Researcher: The target is a flavodoxin family protein from Nitrososphaerota, possibly a single domain of it: MDLLVAFKNDAAGHNMAKHISQNMEKDGDMYRGKNFDLIEIDTPAISADWLDEQYDYDGFVFLSKTCS

The starting binder is a nanobody, numbered sequentially along its chain: QVQLVESGGGSVQAGGSLRLSCAASGNISSFYRVGWFRQGPGKEREGVASIRISDGRTYYTDSVKGRFTISQDNAKNTIYLQMNSLKPEDTAMYFCAGRTRAGPLKVLVEEFAYWGRGTQVTVSS

The predicted pose of the binder on its target:
């Protein structure tokens, strides 16, 4: 199963991506990992449908700092 | 080690049809996508079409939409490119290629790591 994990281009997103991407290889705007790939997204309205139009993955996961 | 071998190239008059085949020596399901590329005289290699092996989802570049059809035969470990309404501009060496990872939907040379040797297609006016 190939997953694309998207993080938001803000301070919280970059902080999470920094820790997640430590063992990943940067390839353009993407980070390539063993179990998933990671991409920075610039727009707050990005959806799974939008990503599916540009990228060919089995699934999409959005990194967010859940407010609790 | 999976090898990709193209066949079916040849010479044809404009308006004609050809069917290219890409046979895999190993298990074709080891690829995420298989695609066709072409390189015309003095031009860079460009993507033509690709197919996702797991479910058959296709992608076509605009210049071939409606004329070319990519398909797979799961039983024969083979990917086909049916080329109809051929034009002289379609003259090129055609390559089959595979990638083992997901990525951009566009058929980009840098995304594919396994390549056949190519088969020549020549369309005369």
């Amino acid at each position: 199963m190939d997953l694309l994990v998207a993080f938001k281009n803000d301070a919280a997103g970059h902080n999470m991506a920094k820790h997640i991407s430590q063992n990943m290889e940067k390839d353009g705007d993407m980070y390539r990992g063993k179990n998933f790939d990671l991409i920075e997204i610039d727009t707050p309205a990005i959806s799974a449908d939008w990503l599916d139009e540009q990228y060919d993955y089995d699934g999409f996961v959005f990194l967010s700092k859940t407010c609790s | 080690q999976v090898q990709l071998v193209e066949s079916g190239g040849g010479s044809v008059q404009a308006g004609g049809s050809l069917r290219l085949s890409c046979a895999a020596s190993g298990n074709i399901s080891s690829f995420y996508r298989v695609g066709w590329f072409r390189q015309g005289p003095g031009k860079e290699r460009e993507g033509v079409a690709s197919i996702r092996i797991s479910d058959g989802r296709t992608y076509y570049t605009d210049s071939v939409k409606g004329r070319f059809t990519i398909s797979q035969d799961n039983a024969k470990n083979t990917i086909y490119l049916q080329m109809n309404s051929l034009k002289p501009e379609d003259t090129a060496m055609y390559f089959c290629a595979g990638r083992t990872r997901a990525g951009p939907l566009k058929v980009l040379v840098e995304e594919f790591a396994y390549w056949g040797r190519g088969t020549q297609v020549t369309v005369s006016s």

What is the site like?

Modeller: It is largely acidic. The binder's Arg33, Arg52, Arg57 and Arg99 form salt bridges with target Asp56, while CDR3 also reaches target Arg32 and Asp37. All structures and outcomes here come from computational prediction, not from an assay.

Researcher: Weaker or stronger: the binder with Glu110Ser?

Modeller: Neither, by prediction. This CDR3 position makes no lasting target contact as glutamate or serine, so the starting design remains the incumbent.

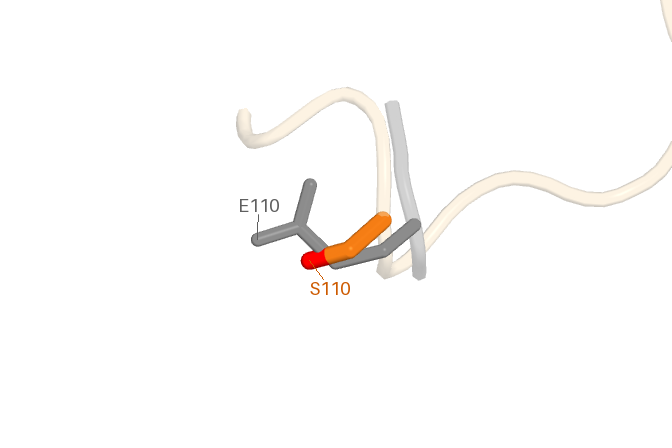
Glu110Ser has no target residue near enough to draw; close-ups show old side chains gray, new ones orange and target residues blue. Throughout, dashed lines are the polar contacts of just the one model drawn; a bond that most other predictions lack is treated as absent in the text.

Researcher: Can I order Ala113Asp without worrying about losing binding?

Modeller: Yes, predicted binding holds steady, though the candidate's placement is uncertain. Ala113, in CDR3, has no stable target contact to lose. The incumbent stays.

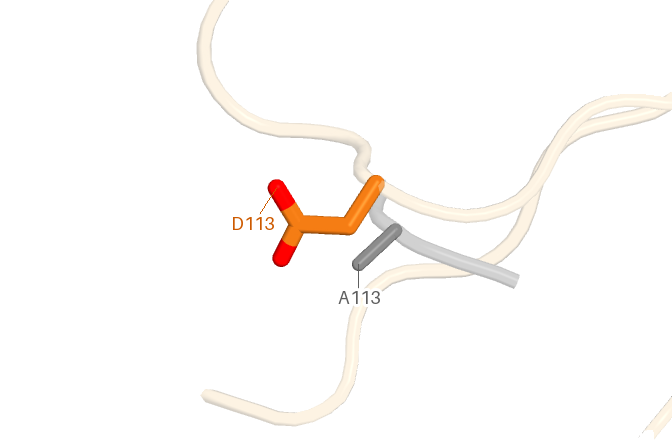
Ala113Asp, with no target residue near enough to draw.

Researcher: Does Leu105Asn make the binder less sticky?

Modeller: No, it is modelled as about equally sticky. Both CDR3 residues hydrogen-bond to target Gln54, backbone to backbone. Asparagine trades leucine's contact with target Asp56 for packing against Gln54 and Tyr55 and a hydrogen bond to Glu53's backbone, apparently an even exchange. Leucine stays.

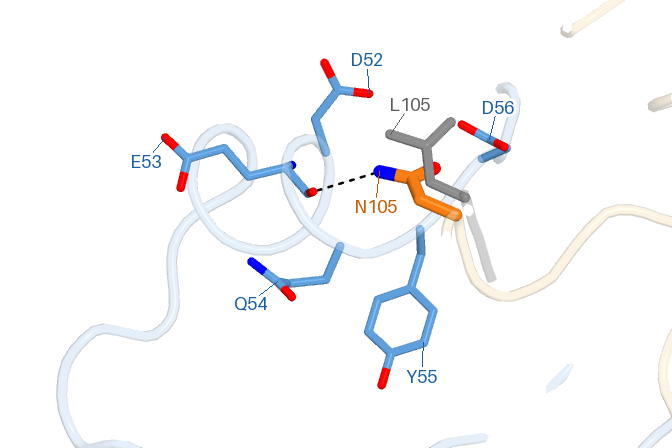
Leu105Asn beside target Glu53, Gln54, Tyr55 and Asp56.

Researcher: Does Arg52Ile weaken binding?

Modeller: No, predicted binding looks unaffected. In CDR2, isoleucine rests against target Asp56 where arginine made a salt bridge. The binder's Arg57 and Glu111 also lose salt bridges, but its Tyr32 gains hydrogen bonds to target Asp58, perhaps compensating. The incumbent stands.

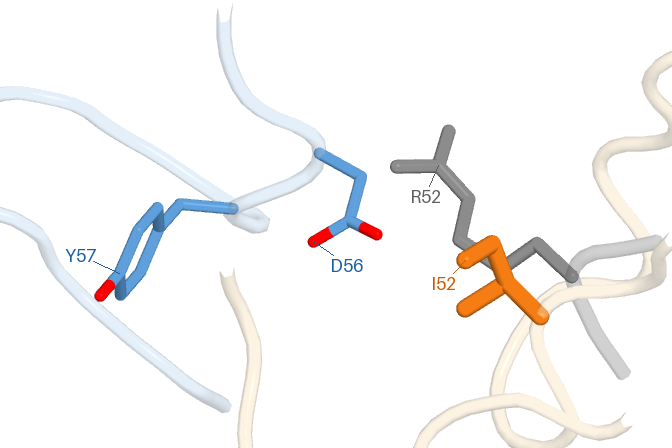
Arg52Ile beside target Asp56 and Tyr57.

Researcher: Weaker or stronger with Gly103Phe and Leu105Pro together?

Modeller: Predicted weaker, so neither is kept. The original CDR3 residues make backbone hydrogen bonds to target Asp56 and Gln54 respectively; the candidate has no reliable placement. Phenylalanine adds bulk and proline removes a backbone hydrogen-bond donor, so either could be responsible.

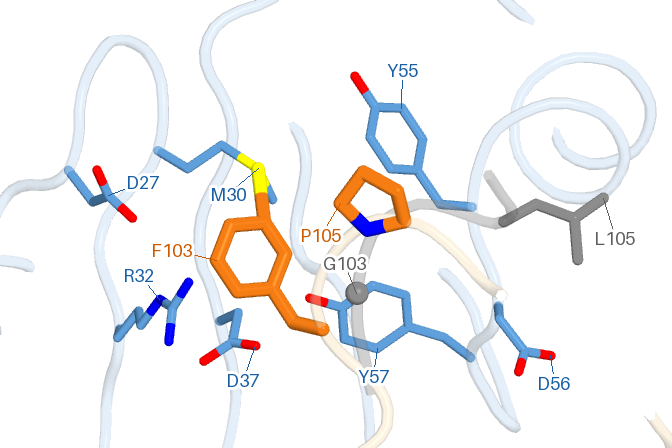
Gly103Phe and Leu105Pro with target Met30, Arg32, Tyr55, Asp56 and Tyr57.

Researcher: Can I order Ala102Gly with Glu111Trp without risking binding?

Modeller: Yes, binding is expected to improve, and this becomes the incumbent. In CDR3, glycine gives up alanine's contacts with target Arg32 and Tyr57 and hydrogen-bonds to Asp2 through its backbone. Glu111 paired with target Arg32 but sat near the like-charged Asp27; tryptophan instead lies against Met30 and Arg32. Binder Tyr32 also shifts its hydrogen bonding from target Asp56 to Asp58. This candidate cannot separate the two edits' contributions.

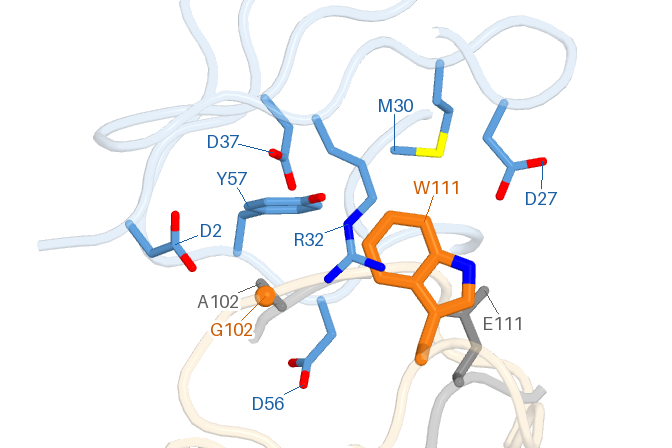
Ala102Gly and Glu111Trp with target Asp2, Asp27, Met30, Arg32 and Tyr57.

Researcher: With Arg101Ala, does the binder become less sticky?

Modeller: Yes, far less in the prediction, so arginine stays. From CDR3 it forms salt bridges with target Asp2 and Asp37 and hydrogen-bonds to Gly33's backbone. Alanine lacks both the charge and the reach, which probably explains why the candidate finds no dependable position.

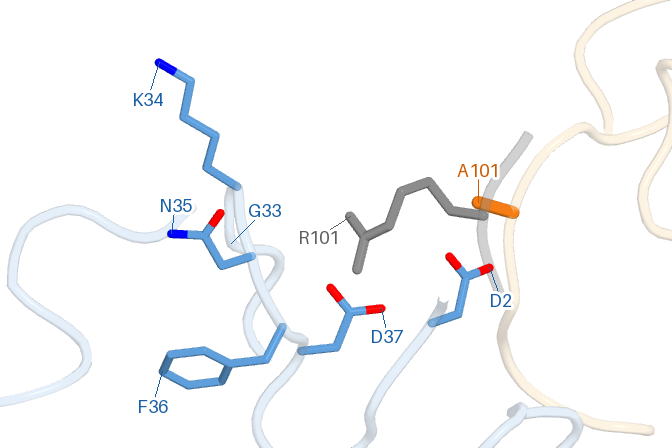
Arg101Ala beside target Asp2, Gly33 and Asp37.

Researcher: Does Pro104Met weaken binding?

Modeller: Yes, the prediction is weaker, and proline stays. It sits against target Tyr55, whereas the methionine's contacts are unresolved. Proline's ring may both suit that aromatic surface and hold CDR3 in shape.

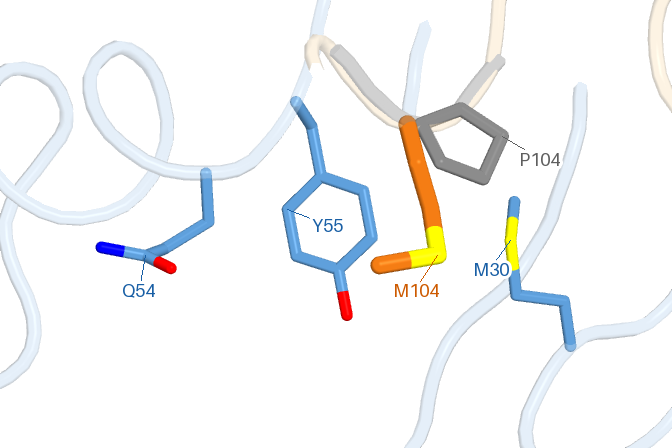
Pro104Met beside target Met30, Gln54 and Tyr55.

Researcher: Weaker or stronger with Arg52Ala?

Modeller: Stronger, as computed, making it the incumbent. The salt bridge to target Asp56 goes, and alanine only grazes that residue, so the contacts don't explain the gain. Since isoleucine was tolerated too, this arginine seems dispensable, perhaps because other binder arginines already serve Asp56.

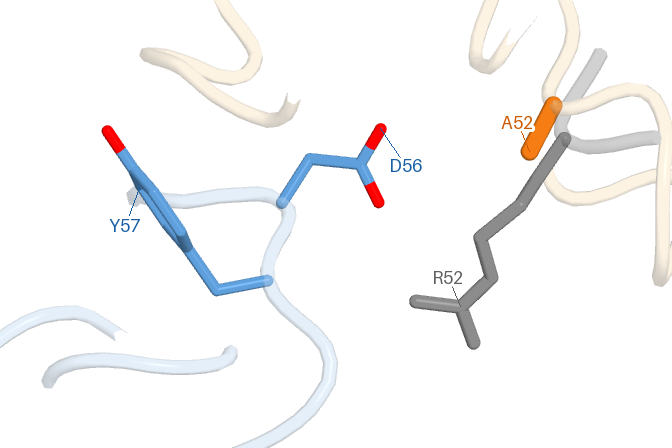
Arg52Ala beside target Asp56 and Tyr57.

Researcher: Can I order Gly103Trp without losing binding?

Modeller: No, predicted binding drops sharply, and glycine stays. Its backbone hydrogen-bonds to that of target Asp56, while the tryptophan candidate cannot be placed with confidence. Such a close approach probably leaves no room for a large ring.

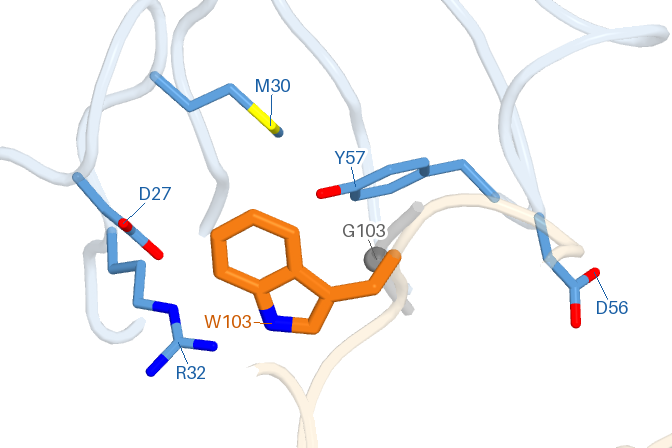
Gly103Trp among target Asp27, Met30, Arg32, Asp56 and Tyr57.

Researcher: Is the Gly102Asn variant less sticky?

Modeller: Yes, it is predicted to be much less sticky and is dropped. Glycine's backbone bonds to target Asp2; with asparagine, no clear binding arrangement emerges. Alanine could be accommodated here, so asparagine may be too large or too polar.

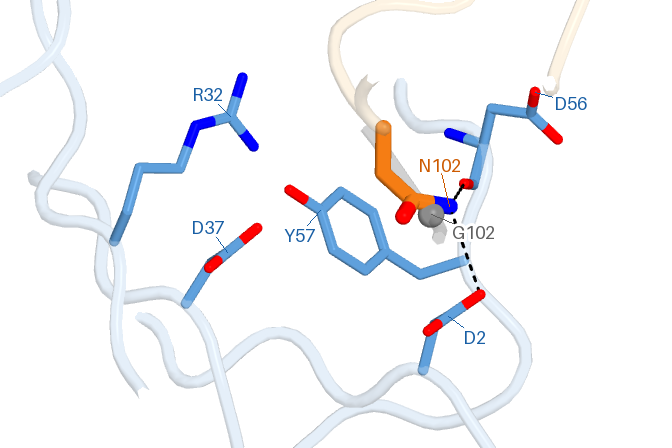
Gly102Asn among target Asp2, Arg32, Asp37, Asp56 and Tyr57.

Researcher: Does reverting with Trp111Glu weaken binding?

Modeller: Yes, modelled binding falls, so tryptophan stays. In the incumbent it covers target Met30 and Arg32 and hydrogen-bonds to Asp27. Glutamate regains the Arg32 salt bridge but puts negative charge beside Asp27 again. Tryptophan therefore helps in its own right, probably by burying surface while avoiding that repulsion.

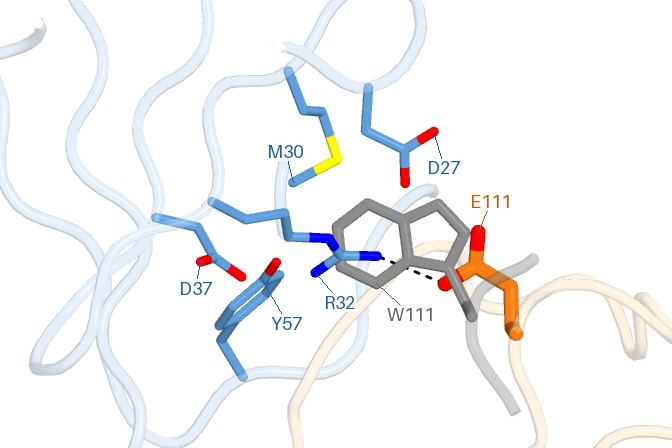
Trp111Glu beside target Asp27, Met30 and Arg32.

Researcher: Weaker or stronger with Glu110Ser on the present incumbent?

Modeller: Predicted stronger, and it becomes the incumbent. Glu110 now lies near target Asp27; serine removes that like charge and makes a backbone hydrogen bond to target Arg32. The edit was neutral earlier, probably because this position was not yet engaging the target.

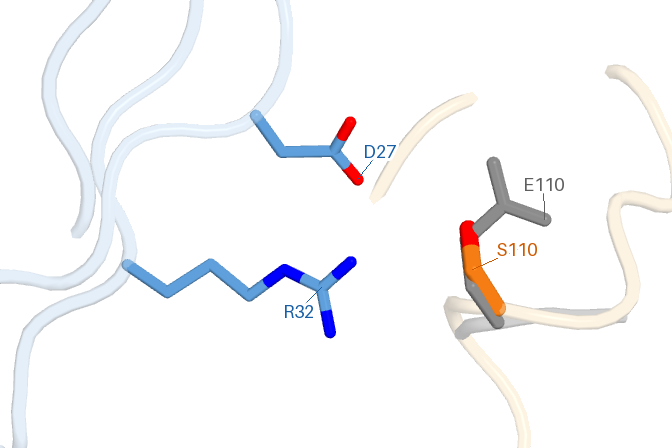
Glu110Ser beside target Asp27 and Arg32.

Researcher: Can I order Gly102Ala with Ser110Glu and keep binding?

Modeller: No, binding is expected to fall steeply, so neither is kept. Alanine adds contacts with target Arg32 and Tyr57, but position 110 loses its bond to that arginine. Binder Arg99 loses its salt bridge to target Asp56, and binder Arg101 sits near target Arg32, a like charge. Losing serine probably hurts, given the previous candidate; alanine's share is not isolated.

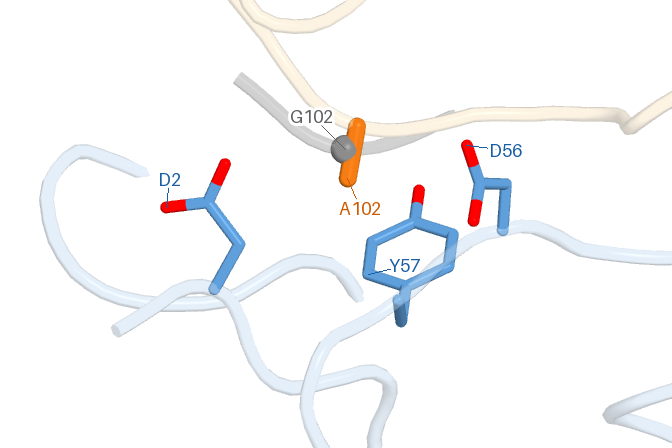
Gly102Ala beside target Asp2, Asp56 and Tyr57.

Researcher: Does Tyr32Arg make the binder less sticky?

Modeller: No, it is predicted stickier and becomes the incumbent. This CDR1 tyrosine lay against target Asp56 and Asp58, hydrogen-bonding to the latter. Arginine forms salt bridges with Asp2, Asp56 and Asp58 and rests against Tyr57. Binder Arg101 lets go of Asp2, but a positive charge amid these carboxylates seems to outweigh that loss.

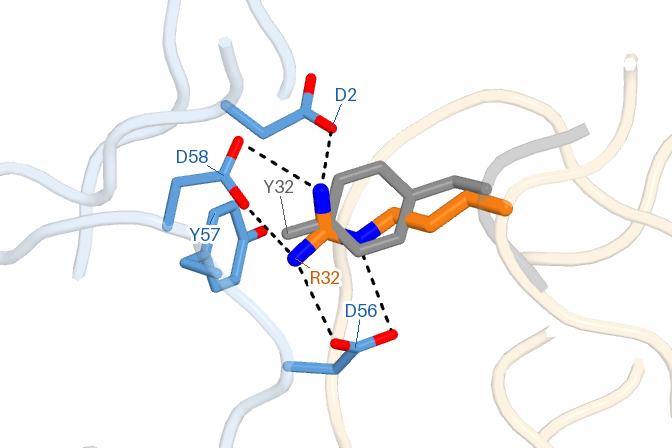
Tyr32Arg among target Asp2, Asp56, Tyr57 and Asp58.

Researcher: Does Gly103Tyr weaken binding?

Modeller: Yes, greatly, according to the prediction, so glycine stays. Its backbone now bonds to target Asp56 and Tyr57, whereas the tyrosine candidate has no trustworthy placement. As with tryptophan, crowding is the likely cause.

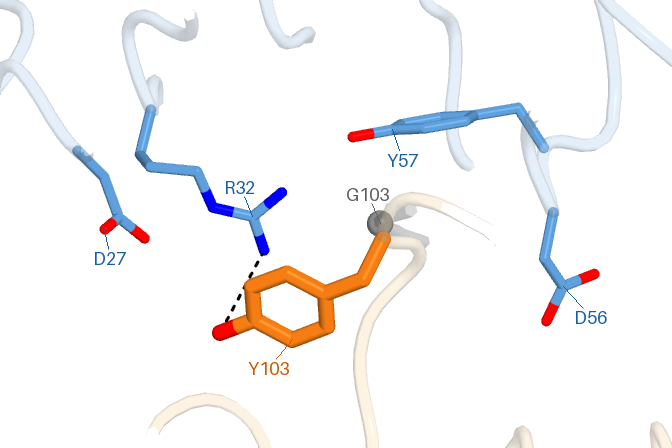
Gly103Tyr among target Asp27, Arg32, Asp56 and Tyr57.

Researcher: Which design is best overall?

Modeller: The one carrying Tyr32Arg, Arg52Ala, Ala102Gly, Glu110Ser and Glu111Trp. Its interface is confidently modelled, and its predicted binding is far better than the start's.

Its sequence is: QVQLVESGGGSVQAGGSLRLSCAASGNISSFRRVGWFRQGPGKEREGVASIAISDGRTYYTDSVKGRFTISQDNAKNTIYLQMNSLKPEDTAMYFCAGRTRGGPLKVLVSWFAYWGRGTQVTVSS

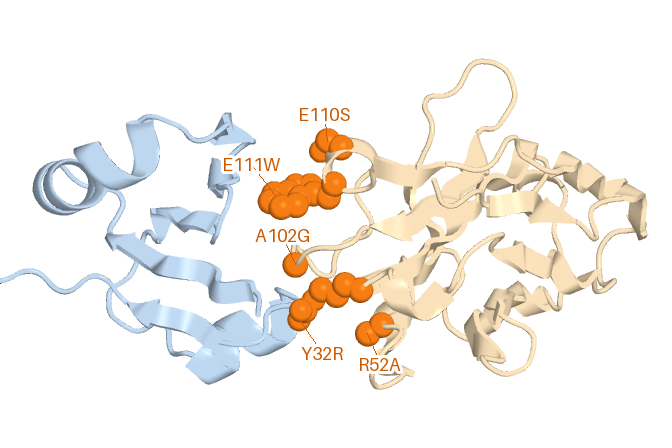
The final complex, with the target pale blue, the binder pale orange and side chains that differ from the start as orange spheres.

Researcher: What does this target want from a binder?

Modeller: The predictions favor well-placed positive charge: binder Arg32 among target Asp2, Asp56 and Asp58, binder Arg101 at Asp37, and binder Arg33 and Arg99 at Asp56. Not every salt bridge helps, since position 52 does better as alanine.

They also favor a close-fitting CDR3, with glycines at 102 and 103, Pro104 against target Tyr55, and position 105 bonding through its backbone to target Gln54. Beside target Asp27, Met30 and Arg32, they prefer a small, uncharged serine at binder position 110 and a broad tryptophan at 111.

They argue against negative charge near target Asp27 and, in the binder, against removing Arg101 or Pro104, asparagine at 102 and aromatic rings at 103.